A lysine sat at the end of a β-strand, its long, positively charged side chain next to a run of isoleucines. That strand, with the helices on either side, formed the site for a nanobody designed against a K Homology domain-containing protein from the DPANN group.

Target sequence: MQQKYLISETIKISPKRIGNLIGKQGVFKKNLEEKLNAKLTINSKEGTILCLLNDYDAYQKLNNIIIAISRGFSNKDVFLLLKPDFICSIIKLGNNKKTNIRQKSRIIGEKGKIKKSLERLCSVKISIYGKTICLIGKNKDMFLCQSAINNLLKGVKHNIALEILKKRKQEEKHNQENQ

Starting nanobody: QVQLQESGGGLVQAGGSLTLSCAVSGLPFSDLSTGWFRQAPGKEREFVAAISWDGSLTYYTDSVKGRFTISRDNAKNTVFLQMNSLKPEDTAVYYCAASRVFWLNPNLWGKGFDYWGQGTQVTVSS

This is the structural model for those sequences.
């Protein structure tokens, strides 16, 4: 007996990232379909996904997952968006090639150390892809991370930006313990 | 310095239509996500609509879905809000806003915009 779906929507996806949505042997796509009770039909040529679902909350999660994949996130990291209180944001980088390379270098750091420090200290996931930085995390963690990224893009030295972040995180922990 | 200037506000009868415009200068407009907020007398400013830097993502508050359309013209450095089927409840000062950040979760947009216009009054008579 064929399943009926109440929602039929088309989502755009970066053609370069379709393979990541499908996953090895189609496993990731099938896992998404199971968790969201959905049917996904991919048009690789058009860069579109026909999404059949029964729940608009599931559709919103799916849409955010597809956007996050298009912005360079791995399959593992985007599953966080199925959890309650996890949110996503996109930070635009400069279009000029020289500016874009400098901005990426500031956030990644030597051997990725700055990016790793931000992810650990803020409990967020960071994807740097093309002309964007995409973030996945919980609400207040995301604002802390965005503040640190903004400081780094303004040219604040790495050690100073991370020290400001550590101080803000410690102040938040202290405030929670006193409440 | 980034400047946002709204225009197109005014008095309109219920059921009518109005188009707001916002001219943006001081930063490359193609790097900015933009949005519209409104504030009615005695109420907090609330999110209305947002659009990403290339127009590929749009979000609306529930009360305006199907009636309002946000759009942008990057060649003119302008964001628009087309308001159809206006109701007295839409009466407010409407503010244009911009940010390098685009949130995929609407409840955060009031905190996520860095640059704001001065506002334009929209009054919908019954």
């Amino acid at each position: 007996m064929q399943q009926k779906y109440l929602i039929s929507e088309t989502i755009k996806i970066s053609p370069k990232r379709i393979g990541n949505l499908i996953g090895k042997q189609g496993v990731f796509k099938k896992n998404l379909e199971e968790k969201l009770n959905a049917k996904l039909t991919i048009n690789s040529k058009e860069g579109t996904i026909l999404c059949l679902l029964n729940d608009y909350d599931a559709y919103q999660k799916l849409n955010n997952i597809i956007i996050a994949i298009s912005r360079g996130f791995s399959n593992k990291d985007v599953f966080l968006l199925l959890k309650p209180d996890f949110i996503c944001s996109i930070i635009k980088l400069g279009n000029n090639k020289k500016t874009n390379i400098r901005q990426k270098s500031r956030i990644i750091g030597e051997k990725g150390k700055i990016k790793k420090s931000l992810e650990r200290l803020c409990s967020v996931k960071i994807s740097i892809y093309g002309k964007t930085i995409c973030l996945i995390g919980k609400n207040k963690d995301m604002f802390l991370c965005q503040s640190a990224i903004n400081n780094l893009l303004k040219g604040v030295k790495h050690n100073i930006a991370l020290e400001i972040l550590k101080k803000r995180k410690q102040e938040e922990k202290h405030n929670q313990e006193n409440q | 310095q980034v400047q946002l200037q709204e225009s197109g506000g005014g008095l309109v009868q219920a059921g009518g239509s109005l188009t707001l415009s916002c001219a943006v200068s001081g930063l490359p407009f193609s790097d900015l996500s933009t949005g519209w907020f409104r504030q009615a007398p005695g109420k907090e400013r609330e999110f209305v609509a947002a659009i990403s830097w290339d127009g590929s993502l749009t979000y609306y508050t529930d009360s305006v879905k199907g009636r309002f359309t946000i759009s942008r013209d990057n060649a003119k450095n302008t964001v628009f809000l087309q308001m159809n089927s206006l109701k007295p409840e839409d009466t407010a000062v409407y503010y244009c806003a911009a940010s390098r950040v685009f949130w995929l979760n609407p409840n955060l947009w009031g905190k996520g915009f860095d640059y704001w216009g001065q506002g334009t009054q929209v009054t919908v008579s019954s």

Every structure and every effect on binding here was computed rather than measured. Residues are numbered sequentially along each chain, not by an antibody scheme.

In the starting model, the nanobody's CDR3 lay along the strand, with R100, F102 and L104 making backbone hydrogen bonds to the target's K92, I90 and C88. From CDR1, D31 formed a salt bridge with that lysine, K92, while W53 of CDR2 rested against it. This design was the first running best, and all substitutions below were in the nanobody.

The first step combined D31Y and W53Q, and predicted affinity was severely compromised. Gone were the aspartate that paired with target K92 and the tryptophan that covered I90, K92 and T132. The variant could not be placed reliably on the target, and the step could not separate the two changes.

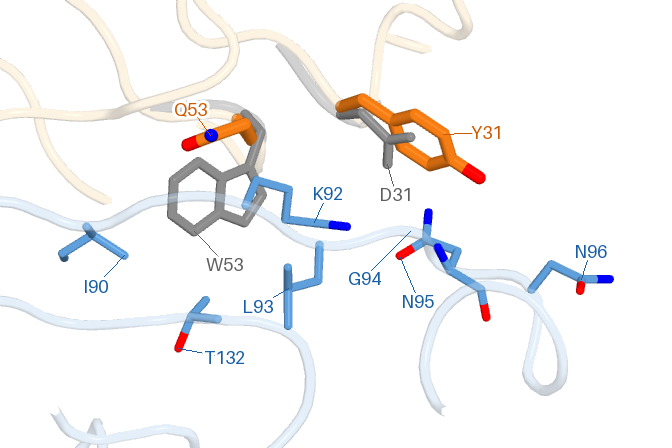
D31Y and W53Q laid onto the earlier pose near target I90, K92 and T132, with old side chains in gray, new ones in orange and target residues in blue. Here and below, any dashes link polar atoms that lie close in one sampled model; some don't hold up in repeat predictions, and the text doesn't count them.

Judged against the running best, the R100K variant had a looser predicted hold. Arginine had made a backbone hydrogen bond with target K92, whereas lysine only grazed I90, I91 and K92. Keeping the positive charge was apparently not enough, even with a new hydrogen bond from the nanobody's Y59 to target N64.

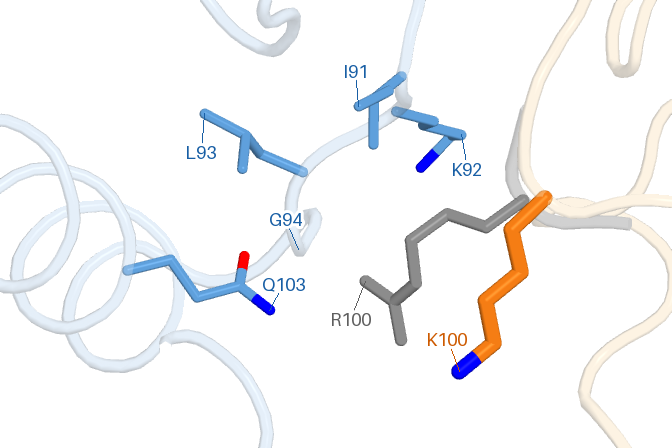
R100K beside target I91, K92 and L93.

For the D31S variant, computed affinity declined. The salt bridge to target K92 disappeared, and serine hardly reached the lysine. A short, neutral side chain probably offered too little to either its charged tip or its hydrocarbon stem.

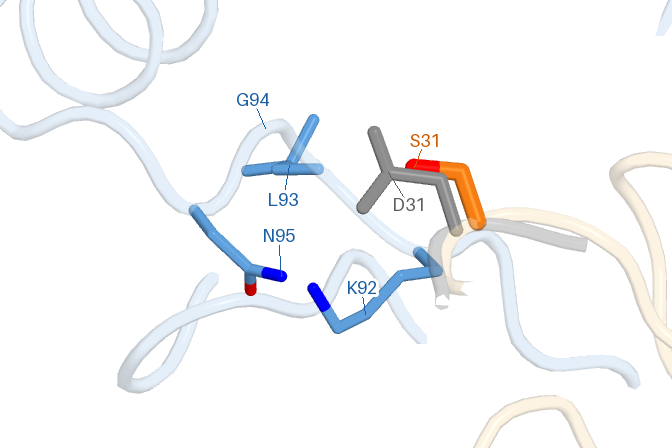
D31S with target K92 and the loop from L93 to N95.

Y59R together with L104I greatly weakened predicted binding. Position 59 stayed at the fringe of target N63, N64 and I67. Isoleucine kept leucine's contacts with N64, I67 and C88 and added I90, while the nanobody's S30 lost its hydrogen bond to target N95. These modest shifts did not explain so large a drop.

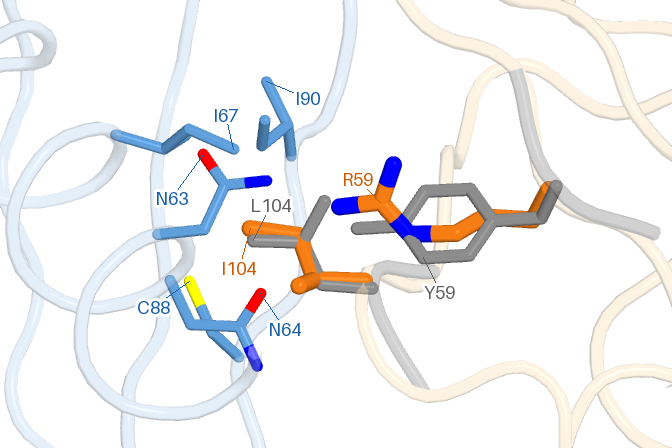
Y59R and L104I among target N63, N64, I67, C88 and I90.

With D31S and W53Q both present, the modelled hold loosened sharply. The residues that had met target K92, I90 and T132 were replaced, and no dependable bound arrangement emerged. Since D31S alone had cost less, the missing tryptophan likely added to the damage.

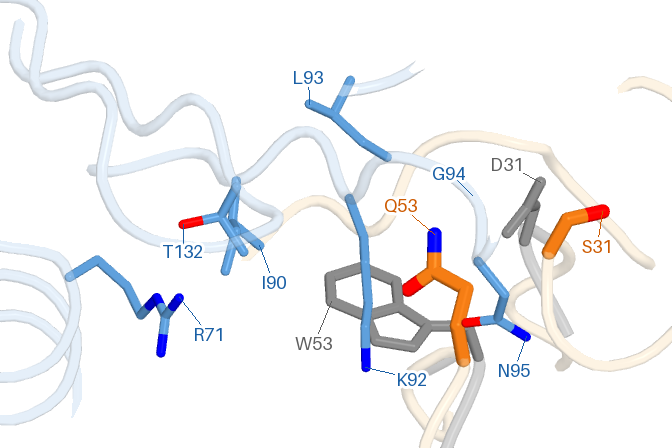
D31S and W53Q near target R71, I90, K92 and T132.

The next step paired D31N with N105D, and expected affinity was badly compromised. Asparagine at 31 still touched target K92, with a hydrogen bond replacing the salt bridge. Aspartate at 105 stayed against target I87 but lost the hydrogen bond to the C88 backbone, and the nanobody's W103 slipped off I87. Unlike asparagine, a charged aspartate side chain cannot donate a hydrogen bond, which may have mattered, though neither substitution was tested alone.

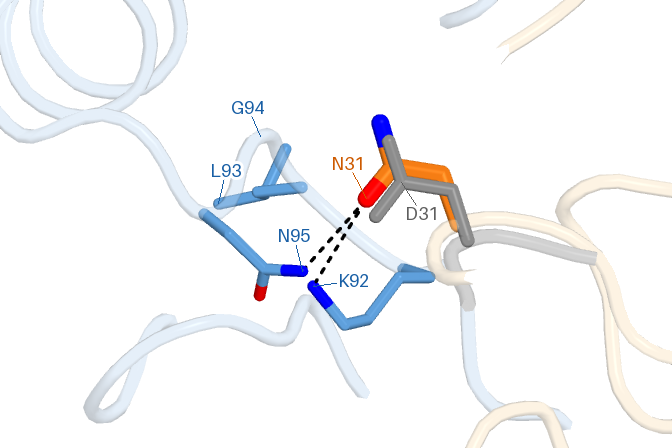
D31N beside target K92, G94 and N95.

Compared with the running best, V101T gave a firmer predicted hold. Valine had nestled against target I91 and Q146. Threonine, nearly the same shape but with a hydroxyl in place of a methyl, kept both contacts and added a hydrogen bond to Q146. The nanobody's W103 also settled against Q146. The gain plausibly came from giving that glutamine a polar partner without sacrificing fit, and the V101T design became the running best.

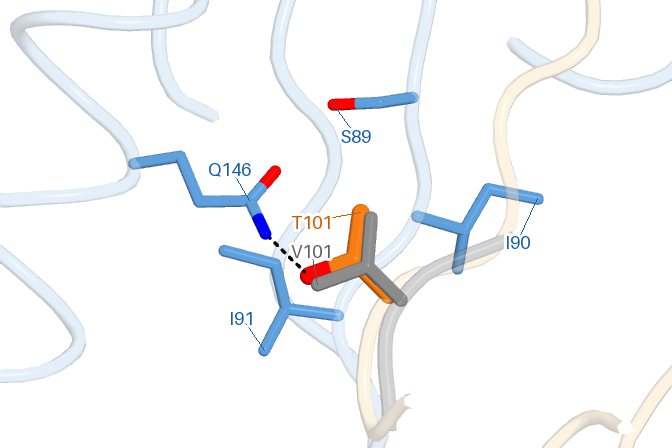
V101T next to target I91 and Q146.

For W53Q alone, made on this new background, computed affinity fell steeply. Tryptophan had been lying across target R71, I90, K92 and T132, and with glutamine the model found no convincing placement. A broad indole ring can cover an isoleucine and the stems of long charged residues at once, a job that a flexible amide presumably could not do.

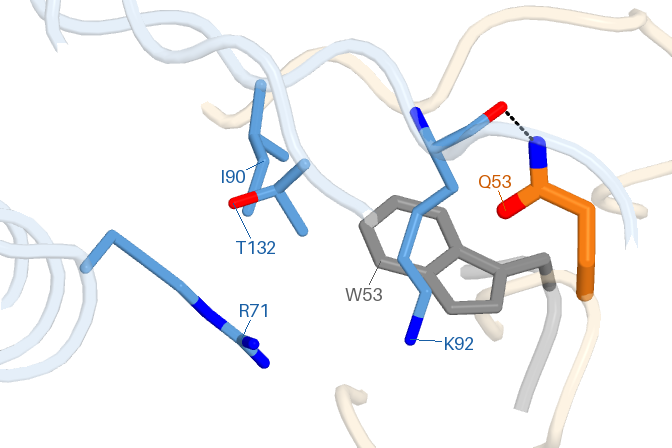
W53Q among target R71, I90, K92 and T132.

D31I left predicted binding about unchanged. Aspartate had both leaned on target K92 and paired with its charge, while isoleucine kept only the packing. This suggested that nonpolar contact with the lysine's stem could stand in for the salt bridge. With no clear gain, D31 stayed.

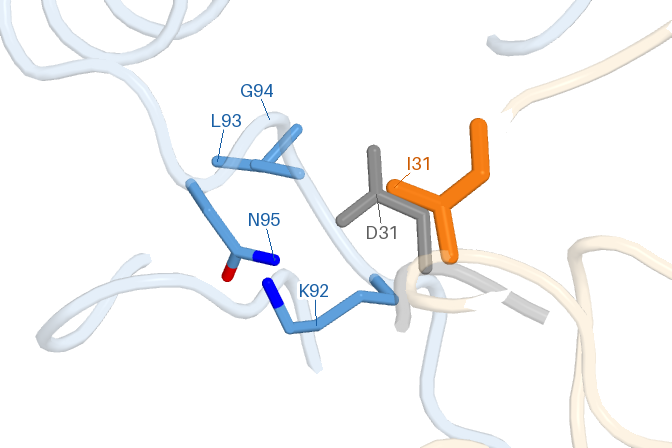
D31I alongside target K92, L93 and N95.

Once D31G was in place, the predicted hold became far looser. Glycine scarcely met target K92. Elsewhere, the nanobody's W53 lost target R71, and R100 lost a hydrogen bond to the K92 backbone. Read alongside serine and isoleucine, this implied that position 31 needed enough side chain to engage the lysine.

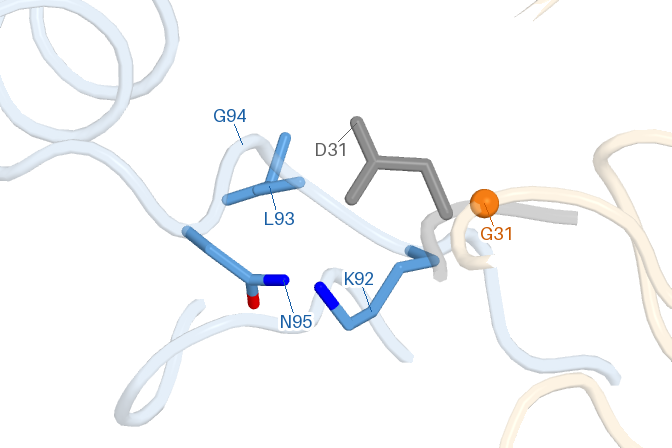
D31G by target K92 and the adjoining loop through N95.

Expected affinity for R100Q was essentially unaltered. Glutamine gave up arginine's packing against target I91 and K92 and its extra hydrogen bond, but preserved the backbone-to-backbone bond with K92. Lysine had lost that bond and fared worse, so the backbone pairing seemed to matter more than the charge. The running best kept R100.

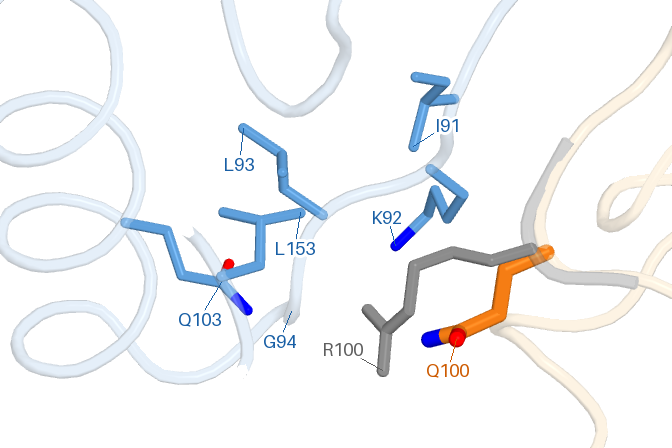
R100Q near target I91, K92, Q103 and L153.

Set against the running best, the variant with W53F and R100Q had a much looser modelled hold. Phenylalanine still covered target I90 and K92 but missed R71 and T132. Glutamine again kept the backbone bond to K92, and the nanobody's K111 came away from target F143. Because R100Q alone had been tolerated, the smaller ring was the likelier cause.

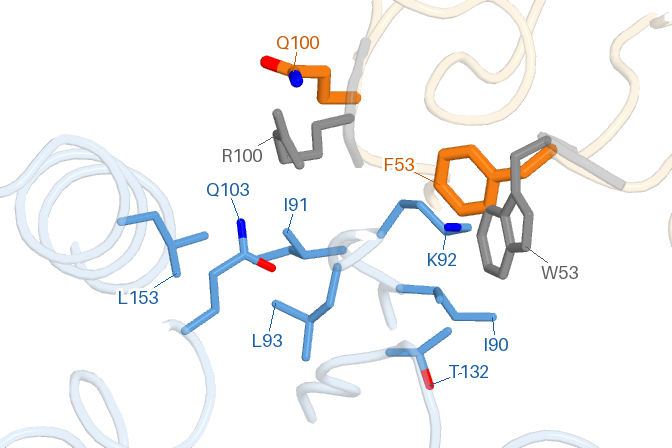
W53F and R100Q with target I90, I91, K92 and T132.

For the T101G variant, predicted affinity dropped a long way. Glycine lost the hydrogen bond to target Q146 and only skimmed that residue, I90 and I91. The nanobody's S30 and W53 also let go of target N95 and R71, although L108 picked up N139. Removing the side chain probably left a gap and made CDR3 more flexible.

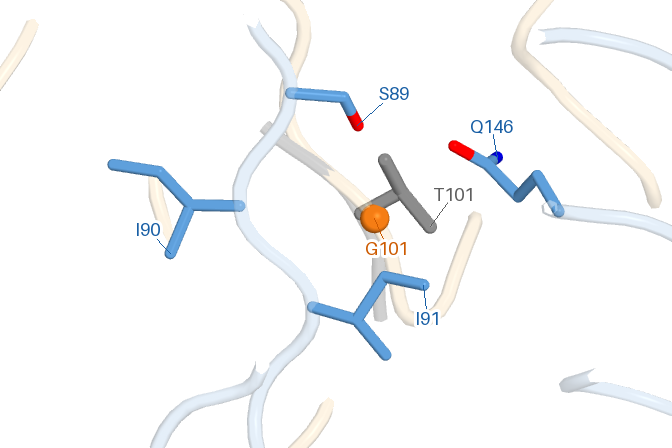
T101G beside target S89, I90, I91 and Q146.

F102Y combined with L104V markedly weakened computed binding. Both positions kept their backbone bonds to the target strand, and valine still touched N64, I67 and C88. Elsewhere, the nanobody's N105 lost its bond to target C88, D31 its packing against K92, and W53 its contact with R71, while Y59 and L108 gained contacts with target Q60 and N139. The nanobody may have shifted, but neither substitution could be singled out.

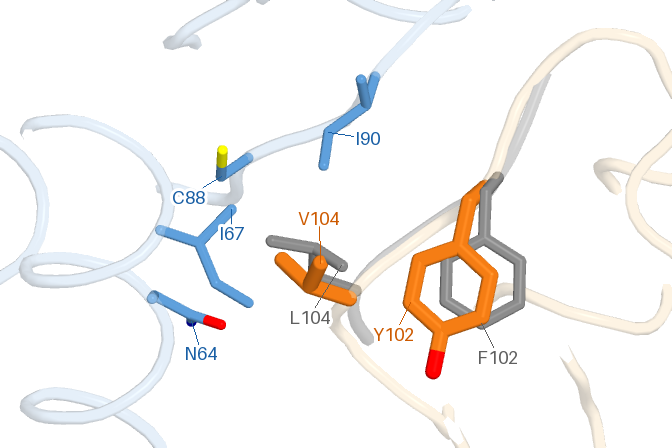
F102Y and L104V near target N64, I67, C88 and I90.

With W53V present, the expected hold slackened drastically. Where tryptophan had spanned target R71, I90, K92 and T132, valine yielded no trustworthy complex. Polar, smaller aromatic and aliphatic replacements had now all fared poorly, pointing to a need for tryptophan's size and shape.

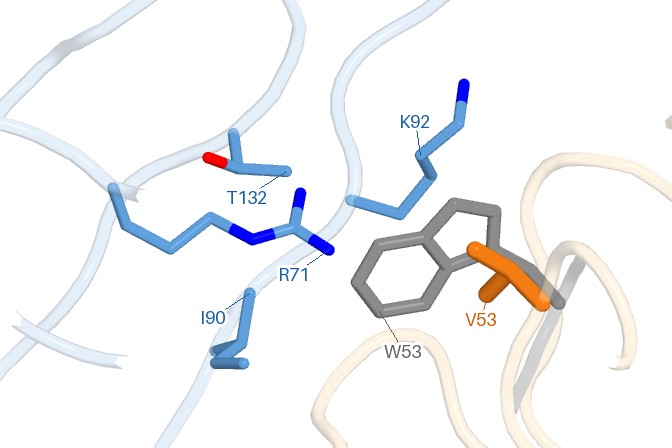
W53V laid onto the earlier pose, with target R71, I90, K92 and T132.

When T101S and L108Y came together, predicted affinity improved. Serine kept the hydrogen bond to target Q146 but gave up threonine's packing against I91 and Q146, and the nanobody's W53 lost target R71. Tyrosine retained leucine's contacts with target I87 and F143, and also reached N139, both touching it and hydrogen bonding to it. A ring tipped with a hydroxyl plausibly suited this greasy patch with a polar rim, though the credit belonged to the pair. Both substitutions were kept.

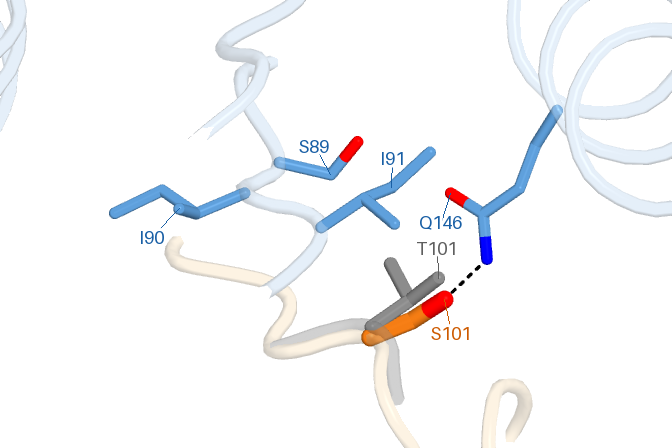
T101S next to target S89, I91 and Q146.

That variant was the best overall. It differed from the start by V101S and L108Y, and its predicted binding was far better.

Final nanobody: QVQLQESGGGLVQAGGSLTLSCAVSGLPFSDLSTGWFRQAPGKEREFVAAISWDGSLTYYTDSVKGRFTISRDNAKNTVFLQMNSLKPEDTAVYYCAASRSFWLNPNYWGKGFDYWGQGTQVTVSS

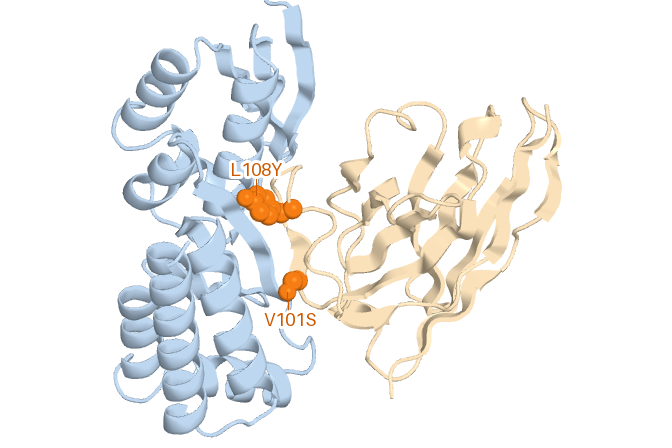
The whole final complex, with the target in pale blue, the nanobody in pale orange, and its S101 and Y108 side chains as orange spheres.

Taken together, the predictions favored a binder whose CDR3 backbone paired with the target's C88, I90 and K92 through positions 104, 102 and 100. Arginine or glutamine served at 100, but lysine did less well. They favored tryptophan at 53 over target I90, K92 and T132, and a side chain at 31 able to engage K92 by charge or packing, as aspartate and isoleucine did.

Beside the strand, the preferred designs offered target Q146 a small hydroxyl-bearing residue at 101. The best also set tyrosine at 108 against target I87, N139 and F143, alongside the nanobody's W103, which made broad contact but was never varied. L104 and N105 looked safest left alone, though they were changed only in pairs with other positions. The clearest things to avoid were a smaller residue at 53 and glycine at 31 or 101.